A binder for this site on the putative HNH nuclease YajD has to meet an uneven surface. A helix presents arginines and acidic residues beside a hydrophobic isoleucine, and the neighbouring loops offer an asparagine, a glutamate and two tyrosines. Covering such a patch means balancing nonpolar contact against the cost of taking polar groups out of water. All structures and outcomes here are computed, so the effects are plausible predictions that no experiment has checked.

Target: MNNETLNWLMKLIREDKLIYFYKGAKWRRLRIQALERDNYECQRCKQLGKYSPAKNVHHKIEVKHRPDLALDLNNTESVCIRCHNKEHDRYQGKNRFKRKPFQNFNPEERW

Starting nanobody: QVQLQESGGGLVQTGGSLRLSCKASGRTSSIKVMAWSRQAPGKQREFVASIYVEYGSTYYSGSVKGRFTVSRDNAKETVYLQMNDLKPEDSAVYYCAARTQPGRVDRLSNYDYWGRGTQVTVSS

The two are predicted to dock like this:
Amino acid sequence: MNNETLNWLMKLIREDKLIYFYKGAKWRRLRIQALERDNYECQRCKQLGKYSPAKNVHHKIEVKHRPDLALDLNNTESVCIRCHNKEHDRYQGKNRFKRKPFQNFNPEERW
Amino acid sequence: QVQLQESGGGLVQTGGSLRLSCKASGRTSSIKVMAWSRQAPGKQREFVASIYVEYGSTYYSGSVKGRFTVSRDNAKETVYLQMNDLKPEDSAVYYCAARTQPGRVDRLSNYDYWGRGTQVTVSS
Repeated sequence: MNNETLNWLMKLIREDKLIYFYKGAKWRRLRIQALERDNYECQRCKQLGKYSPAKNVHHKIEVKHRPDLALDLNNTESVCIRCHNKEHDRYQGKNRFKRKPFQNFNPEERW
Repeated sequence: QVQLQESGGGLVQTGGSLRLSCKASGRTSSIKVMAWSRQAPGKQREFVASIYVEYGSTYYSGSVKGRFTVSRDNAKETVYLQMNDLKPEDSAVYYCAARTQPGRVDRLSNYDYWGRGTQVTVSS
């Protein structure tokens, strides 16, 4: 990732605007490459000897933590809806008035 | 509207090599994946290898991984299968296939177009 792109992404993180990263063409192309690499199969389910269609692509290390790896194909993993929900920690976050932005645990996603 | 023509089959000794070609013609811009399958006498047709058109990602069956290489020449609309270290169990009719939708590549029922096949025979 070049310095111009990294500076742009770091600005998006500071401004809580990561949605523009996920809407961008660079992420969309990387997402397709990850799905192709993974044969459109959930990698978590595959490790358990099961098949499930991939619906999302996750960063292994979150973009906020390692923005320099946000466009690194090796920092991606294809997952199904069920594994996406587990990674999102949705089953534990019952905090009605203290909802965190899901971007801290964000799968790749298009809103 | 897509036609596929295989070539390059033949007789080869164990340990030898062959290169298969598959030329696509017609409405080739709709193709998302090209693949090779094979069928030996008395066996079901099985997936061998595939290549995605857009980014060139490849996928191989376990039985051929490390010995076979799939590649594509976009300008010629042609897919190749380089087969090295051939074994008698590789003897089969090899079929080229293409599909217009992305997705899991090792399910043969998802391929829209099929070639007529080319015979590969590996002698002991």

Residues are numbered sequentially along each chain, not by an antibody scheme. The nanobody's CDR2 (positions 52 to 59 here) lies against the target's R29 to Y40, while its CDR3 (102 to 107) faces the target's N39, Y40, E41 and Y51. Each round changes the nanobody and is compared with the template, the best design so far.

Round 1 combines Y55H and G103I, which are predicted to destabilize the complex severely. In the template, Y55 lies across the target's R29, I32, Q33 and E36, while G103 only grazes the target. The variant cannot be placed reliably, so lost ring surface and added bulk are both possible causes.

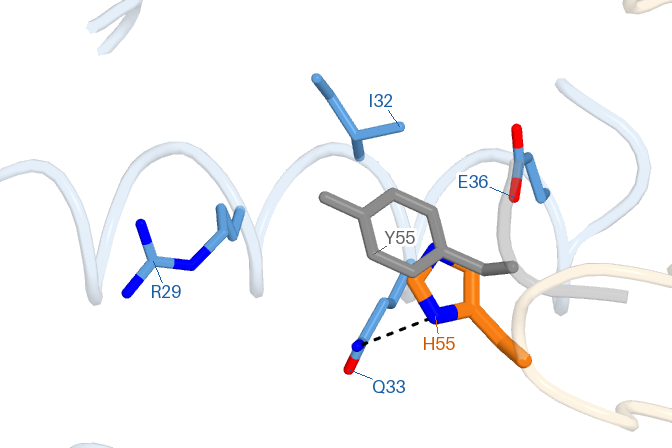
Y55H (old side chain gray, new orange) is shown with the target's R29, I32, Q33 and E36 (blue). Each close-up shows one of several predicted models, with close polar atoms joined by dashes; the text goes by what most predictions agree on, which may be fewer bonds.

In round 2, R104I with R107N gives a large predicted loss. Isoleucine cannot keep R104's salt bridge to the target's E41, and R107 had hardly any contact to lose. The variant's position is too uncertain to confirm that explanation.

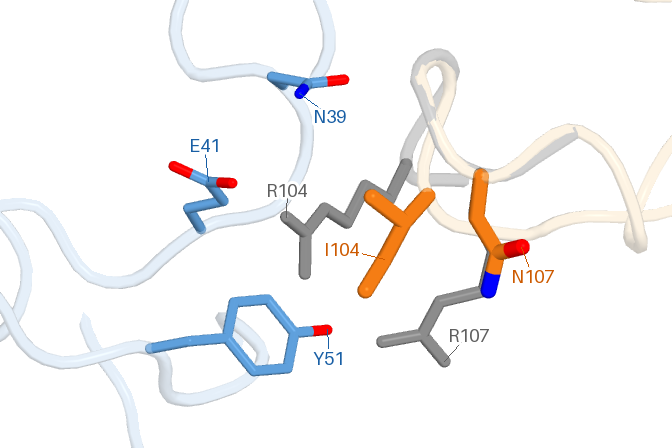
R104I and R107N are overlaid on the earlier pose, near the target's N39, E41 and Y51.

Round 3 pairs Y59S with R104V, and the modelled interaction gets much weaker. Both side chains shrink, plausibly uncovering the target's N39 and Y51 respectively, and no dependable binding geometry emerges.

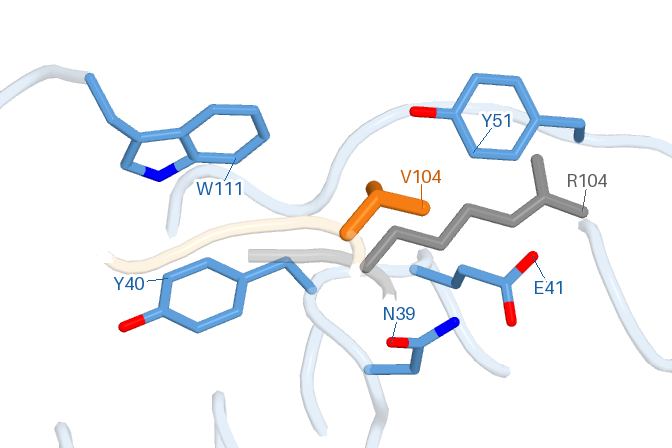
R104V is shown with the target's N39, Y40, E41 and Y51.

S57L and G103S, in round 4, are predicted to be very damaging. Leucine lacks the hydroxyl through which S57 bonds to the target's E36, and serine restricts the backbone more than glycine does. With the docking uncertain, neither effect can be singled out.

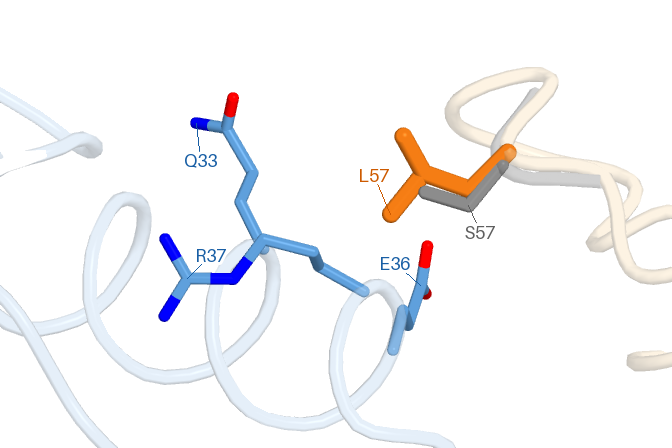
S57L is overlaid on the earlier pose, beside the target's Q33, E36 and R37.

Round 5 makes Y59F alone, which is predicted to be tolerated, with no gain. The ring still rests on the target's N39, so its hydroxyl appears dispensable in this template. Nearby hydrogen bonds rearrange, and the starting design stays.

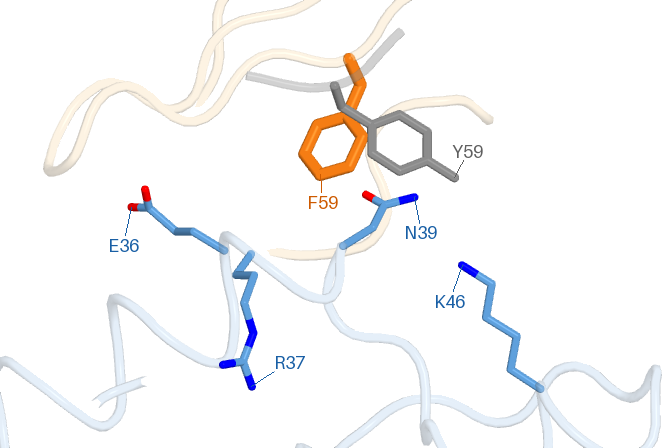
Y59F is shown with the target's E36, R37 and N39.

In round 6, Y52F with S57T is predicted to stabilize the complex. F52 still covers the target's E36 and Y40, and T57 keeps the hydrogen bond to E36. The unchanged Y59 now bonds to the target backbone at E36, R37 and N39, suggesting that these conservative changes reseat the loop. Both enter the template.

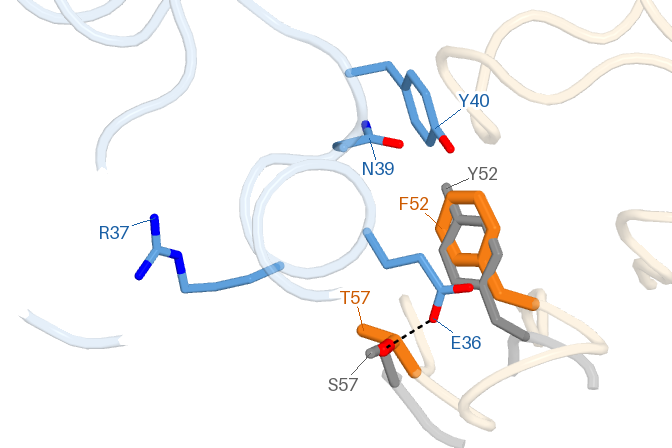
Y52F and S57T are shown with the target's E36, R37, N39 and Y40.

Round 7 tries F52L with Y59F, for a large predicted loss. The variant has no well-defined placement. Y59F was harmless earlier, but it now removes a hydroxyl that has acquired backbone partners, just as position 52 loses its ring. A change's cost may depend on its template.

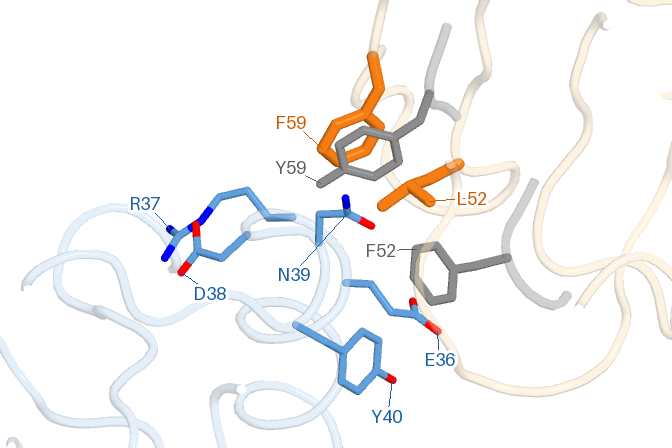
F52L and Y59F are shown with the target's E36 through Y40.

F52G, in round 8, leaves the modelled interaction about as strong. Contact with the target's E36 and Y40 fades at this position, as do the E36 contacts of Y55 and Y59. However, the nanobody's E54 no longer sits near that like charge, which may compensate. F52 is retained.

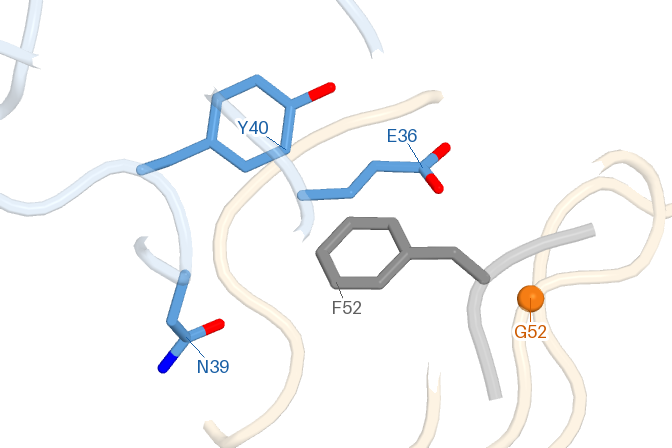
F52G is shown with the target's E36, N39 and Y40.

Round 9 introduces E54L and D106Q, which are predicted to be advantageous. The old carboxylates sat near the target's E36 and E41 respectively. Now L54 touches the target's hydrophobic I32, while Q106 keeps a hydrogen bond to its N39 without carrying a charge. Relief of repulsion is a likely reason, though the two contributions cannot be separated. Both are carried forward.

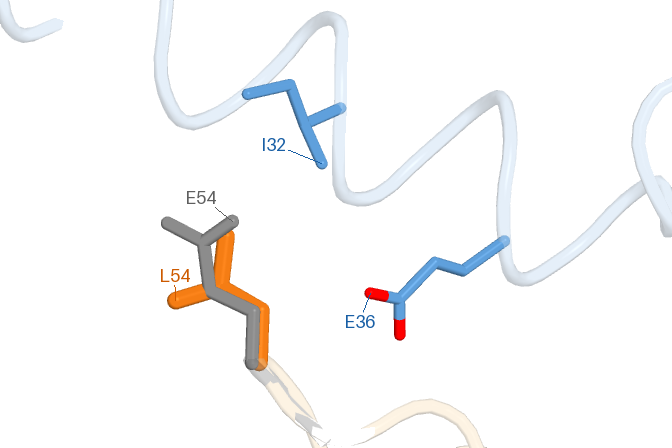
E54L is shown with the target's I32 and E36.

In round 10, Y55E and Y59Q are predicted to destabilize the complex greatly. Two rings that cover and hydrogen-bond to the target disappear, and a carboxylate would arrive near the target's E36. These are inferences from the template, since the variant cannot be docked convincingly.

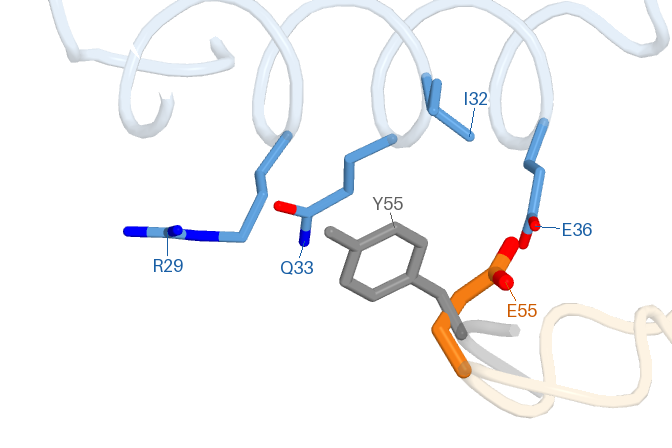
Y55E is overlaid on the earlier pose, with the target's R29, I32, Q33 and E36.

Round 11 combines F52Y with Y59I and gives a predicted loss. Y52 adds a hydrogen bond to the target's N39. I59 still touches that residue but has no polar group to bond with the target backbone, which may outweigh the addition.

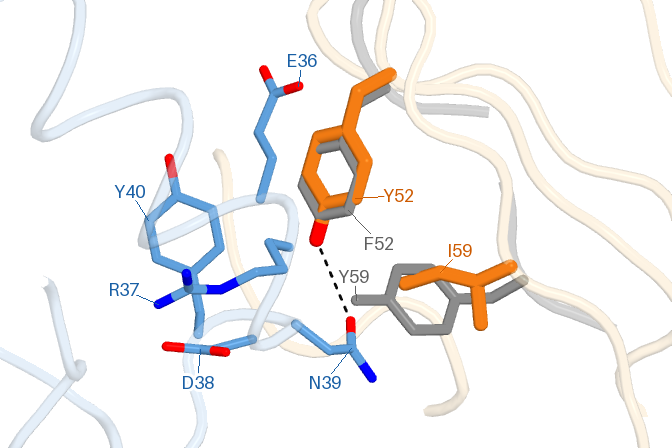
F52Y and Y59I are shown with the target's E36 through Y40.

P102L and R104Y, in round 12, are predicted to be neutral together. L102 takes over proline's contact with the target's Y40. Y104 gives up the salt bridge but spreads across the target's N39, E41 and Y51, so a positive charge seems optional here. Y55 and Q106 each lose a hydrogen bond, and the template stands.

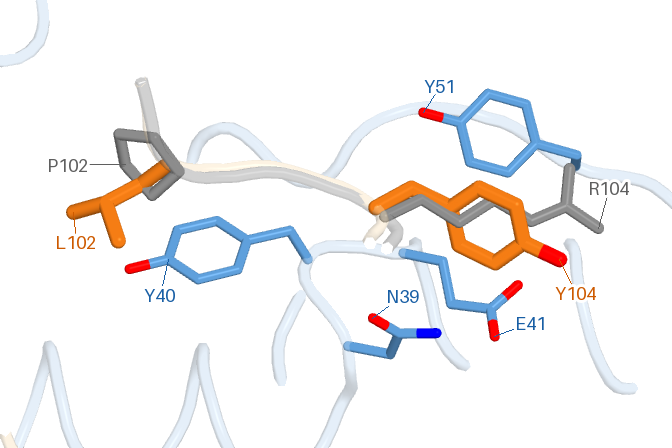
P102L and R104Y are shown with the target's N39, Y40, E41 and Y51.

With Y55L and Y59N in round 13, the modelled interaction gets far weaker. L55 still touches the target's I32, Q33 and E36 but makes neither of Y55's hydrogen bonds. N59, perhaps too short, has no lasting contact with the target.

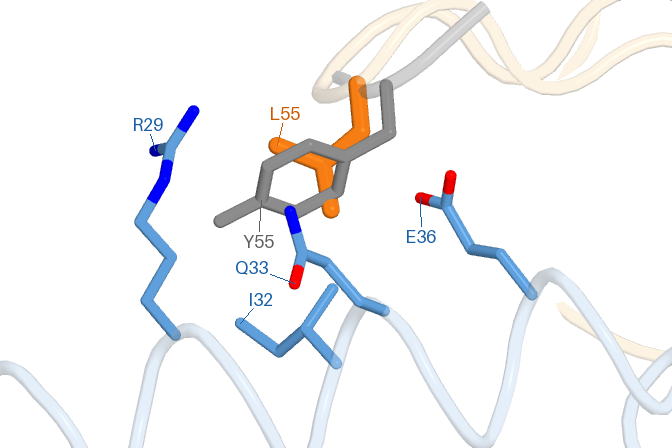
Y55L is shown with the target's R29, I32, Q33 and E36.

Round 14 makes Y55R and R104P, which are predicted to be damaging. R55 forms salt bridges with the target's E36 and E109, while P104 gives up the one to its E41. Although Q106 and R107 gain contacts, L54 and T57 lose their hold on the helix. New charge pairs do not guarantee a better overall fit.

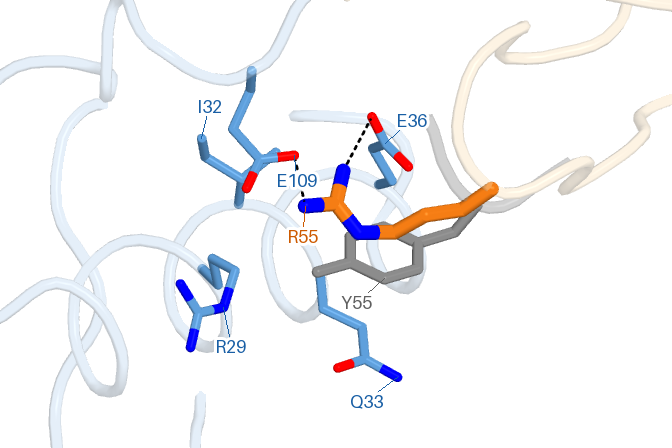
Y55R is shown with the target's R29, I32, Q33, E36 and E109, the old binder overlaid on the new pose.

In round 15, Y59H alone gives a predicted gain and joins the template. The smaller, polar ring stays against the target's N39 and bonds to the backbone of its E36. The other backbone bonds from position 59 disappear, as do those of Y55, so the contacts do not explain the improvement.

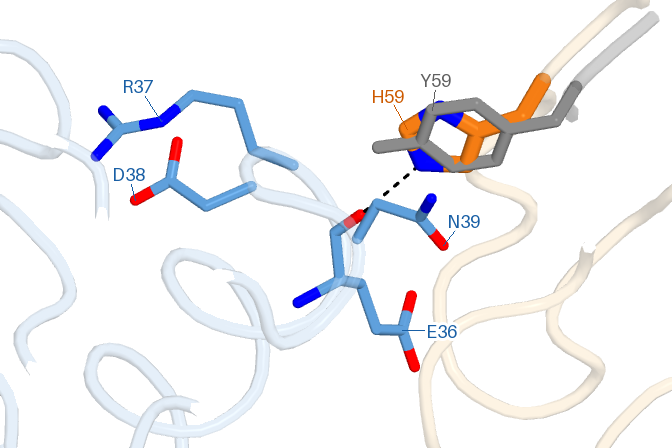
Y59H is shown with the target's E36, R37, D38 and N39.

Round 16 pairs T57Y with R104F, and the modelled interaction gets stronger. Y57 trades a hydrogen bond to the target's E36 for broader contact with its Q33, E36 and R37. F104 trades the salt bridge for a ring against the target's N39, E41 and Y51, and Y55 regains its backbone bond to E36. Flat rings probably cover the carbon-rich parts of these polar side chains well. The pair is kept.

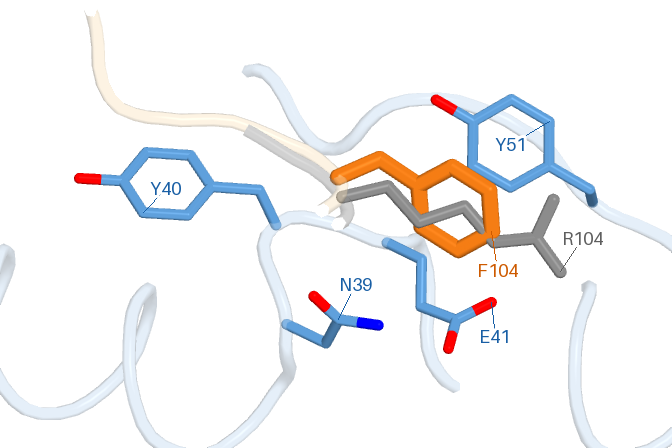
R104F is shown with the target's N39, Y40, E41 and Y51.

Y55N with F104K, in round 17, is predicted to destabilize the complex. N55 adds a hydrogen bond to the target's E36 but leaves its I32. K104 restores the salt bridge to the target's E41 but leaves its N39. Exposed polar bonds compete with water and may not repay the lost coverage.

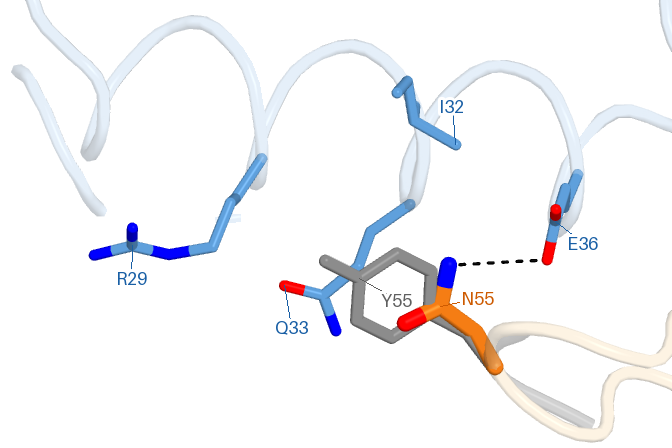
Y55N is shown with the target's R29, I32, Q33 and E36.

Round 18 brings P102L and G103M, with a large predicted loss. L102 stays on the target's Y40, but M103 reaches its P53, the nanobody shifts, and Q106 loses its bond to the target's N39. Since P102L was tolerated in another pairing, bulk at 103 is the likelier cause.

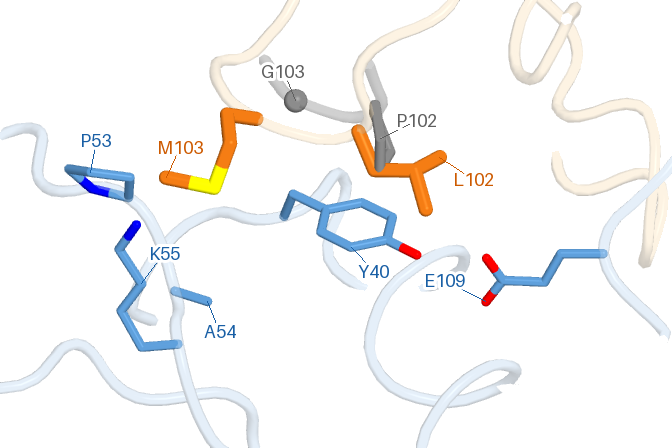
P102L and G103M are shown with the target's Y40, P53, A54 and K55, the old binder overlaid on the new pose.

In round 19, Y55R and Y57S are predicted to be severely damaging. R55 forms a salt bridge with the target's E36, but S57 touches only that residue, leaving its Q33 and R37. The nanobody moves, suggesting that the two rings had helped to seat it.

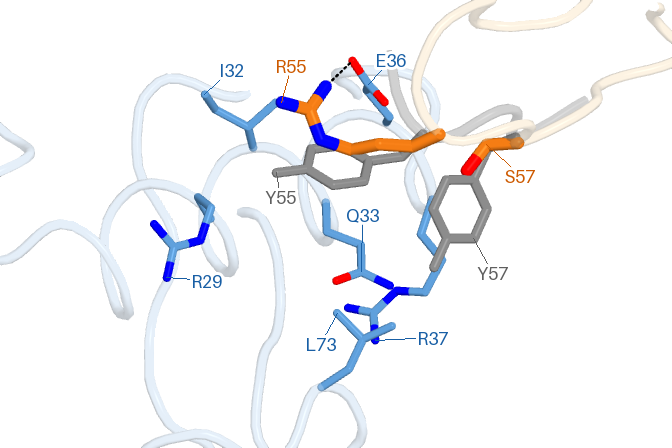
Y55R and Y57S are shown with the target's R29, I32, Q33, E36, R37 and L73.

The best design is the template from round 16, carrying Y52F, E54L, S57Y, Y59H, R104F and D106Q. Its interface is modelled with confidence, and its predicted interaction is far stronger than the starting nanobody's.

Final nanobody: QVQLQESGGGLVQTGGSLRLSCKASGRTSSIKVMAWSRQAPGKQREFVASIFVLYGYTHYSGSVKGRFTVSRDNAKETVYLQMNDLKPEDSAVYYCAARTQPGFVQRLSNYDYWGRGTQVTVSS

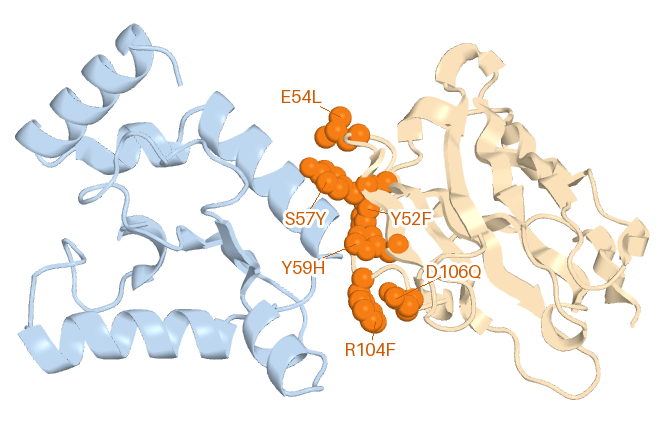
The final complex shows the target in pale blue and the nanobody in pale orange, with side chains that differ from the start as orange spheres.

For this target, the predictions favor broad, uncharged side chains supported by a few hydrogen bonds. On the helix, they favor the nanobody's L54 against the target's I32, and tyrosines at 55 and 57 across its I32, Q33, E36 and R37. Position 59 suits histidine, a ring that covers the target's N39 and bonds to the nearby backbone, whereas the ring at 52 appears less essential. In CDR3, they favor F104 over the target's N39, E41 and Y51, with Q106 and the V105 backbone bonding to its N39.

The predictions discourage acidic residues facing the target's E36 or E41, and giving up aromatic coverage for a salt bridge. Every variant that replaces the nanobody's Y55 or G103 also fares worse. Those replacements always come with a second change, so keeping these two residues is a precaution rather than a demonstrated requirement.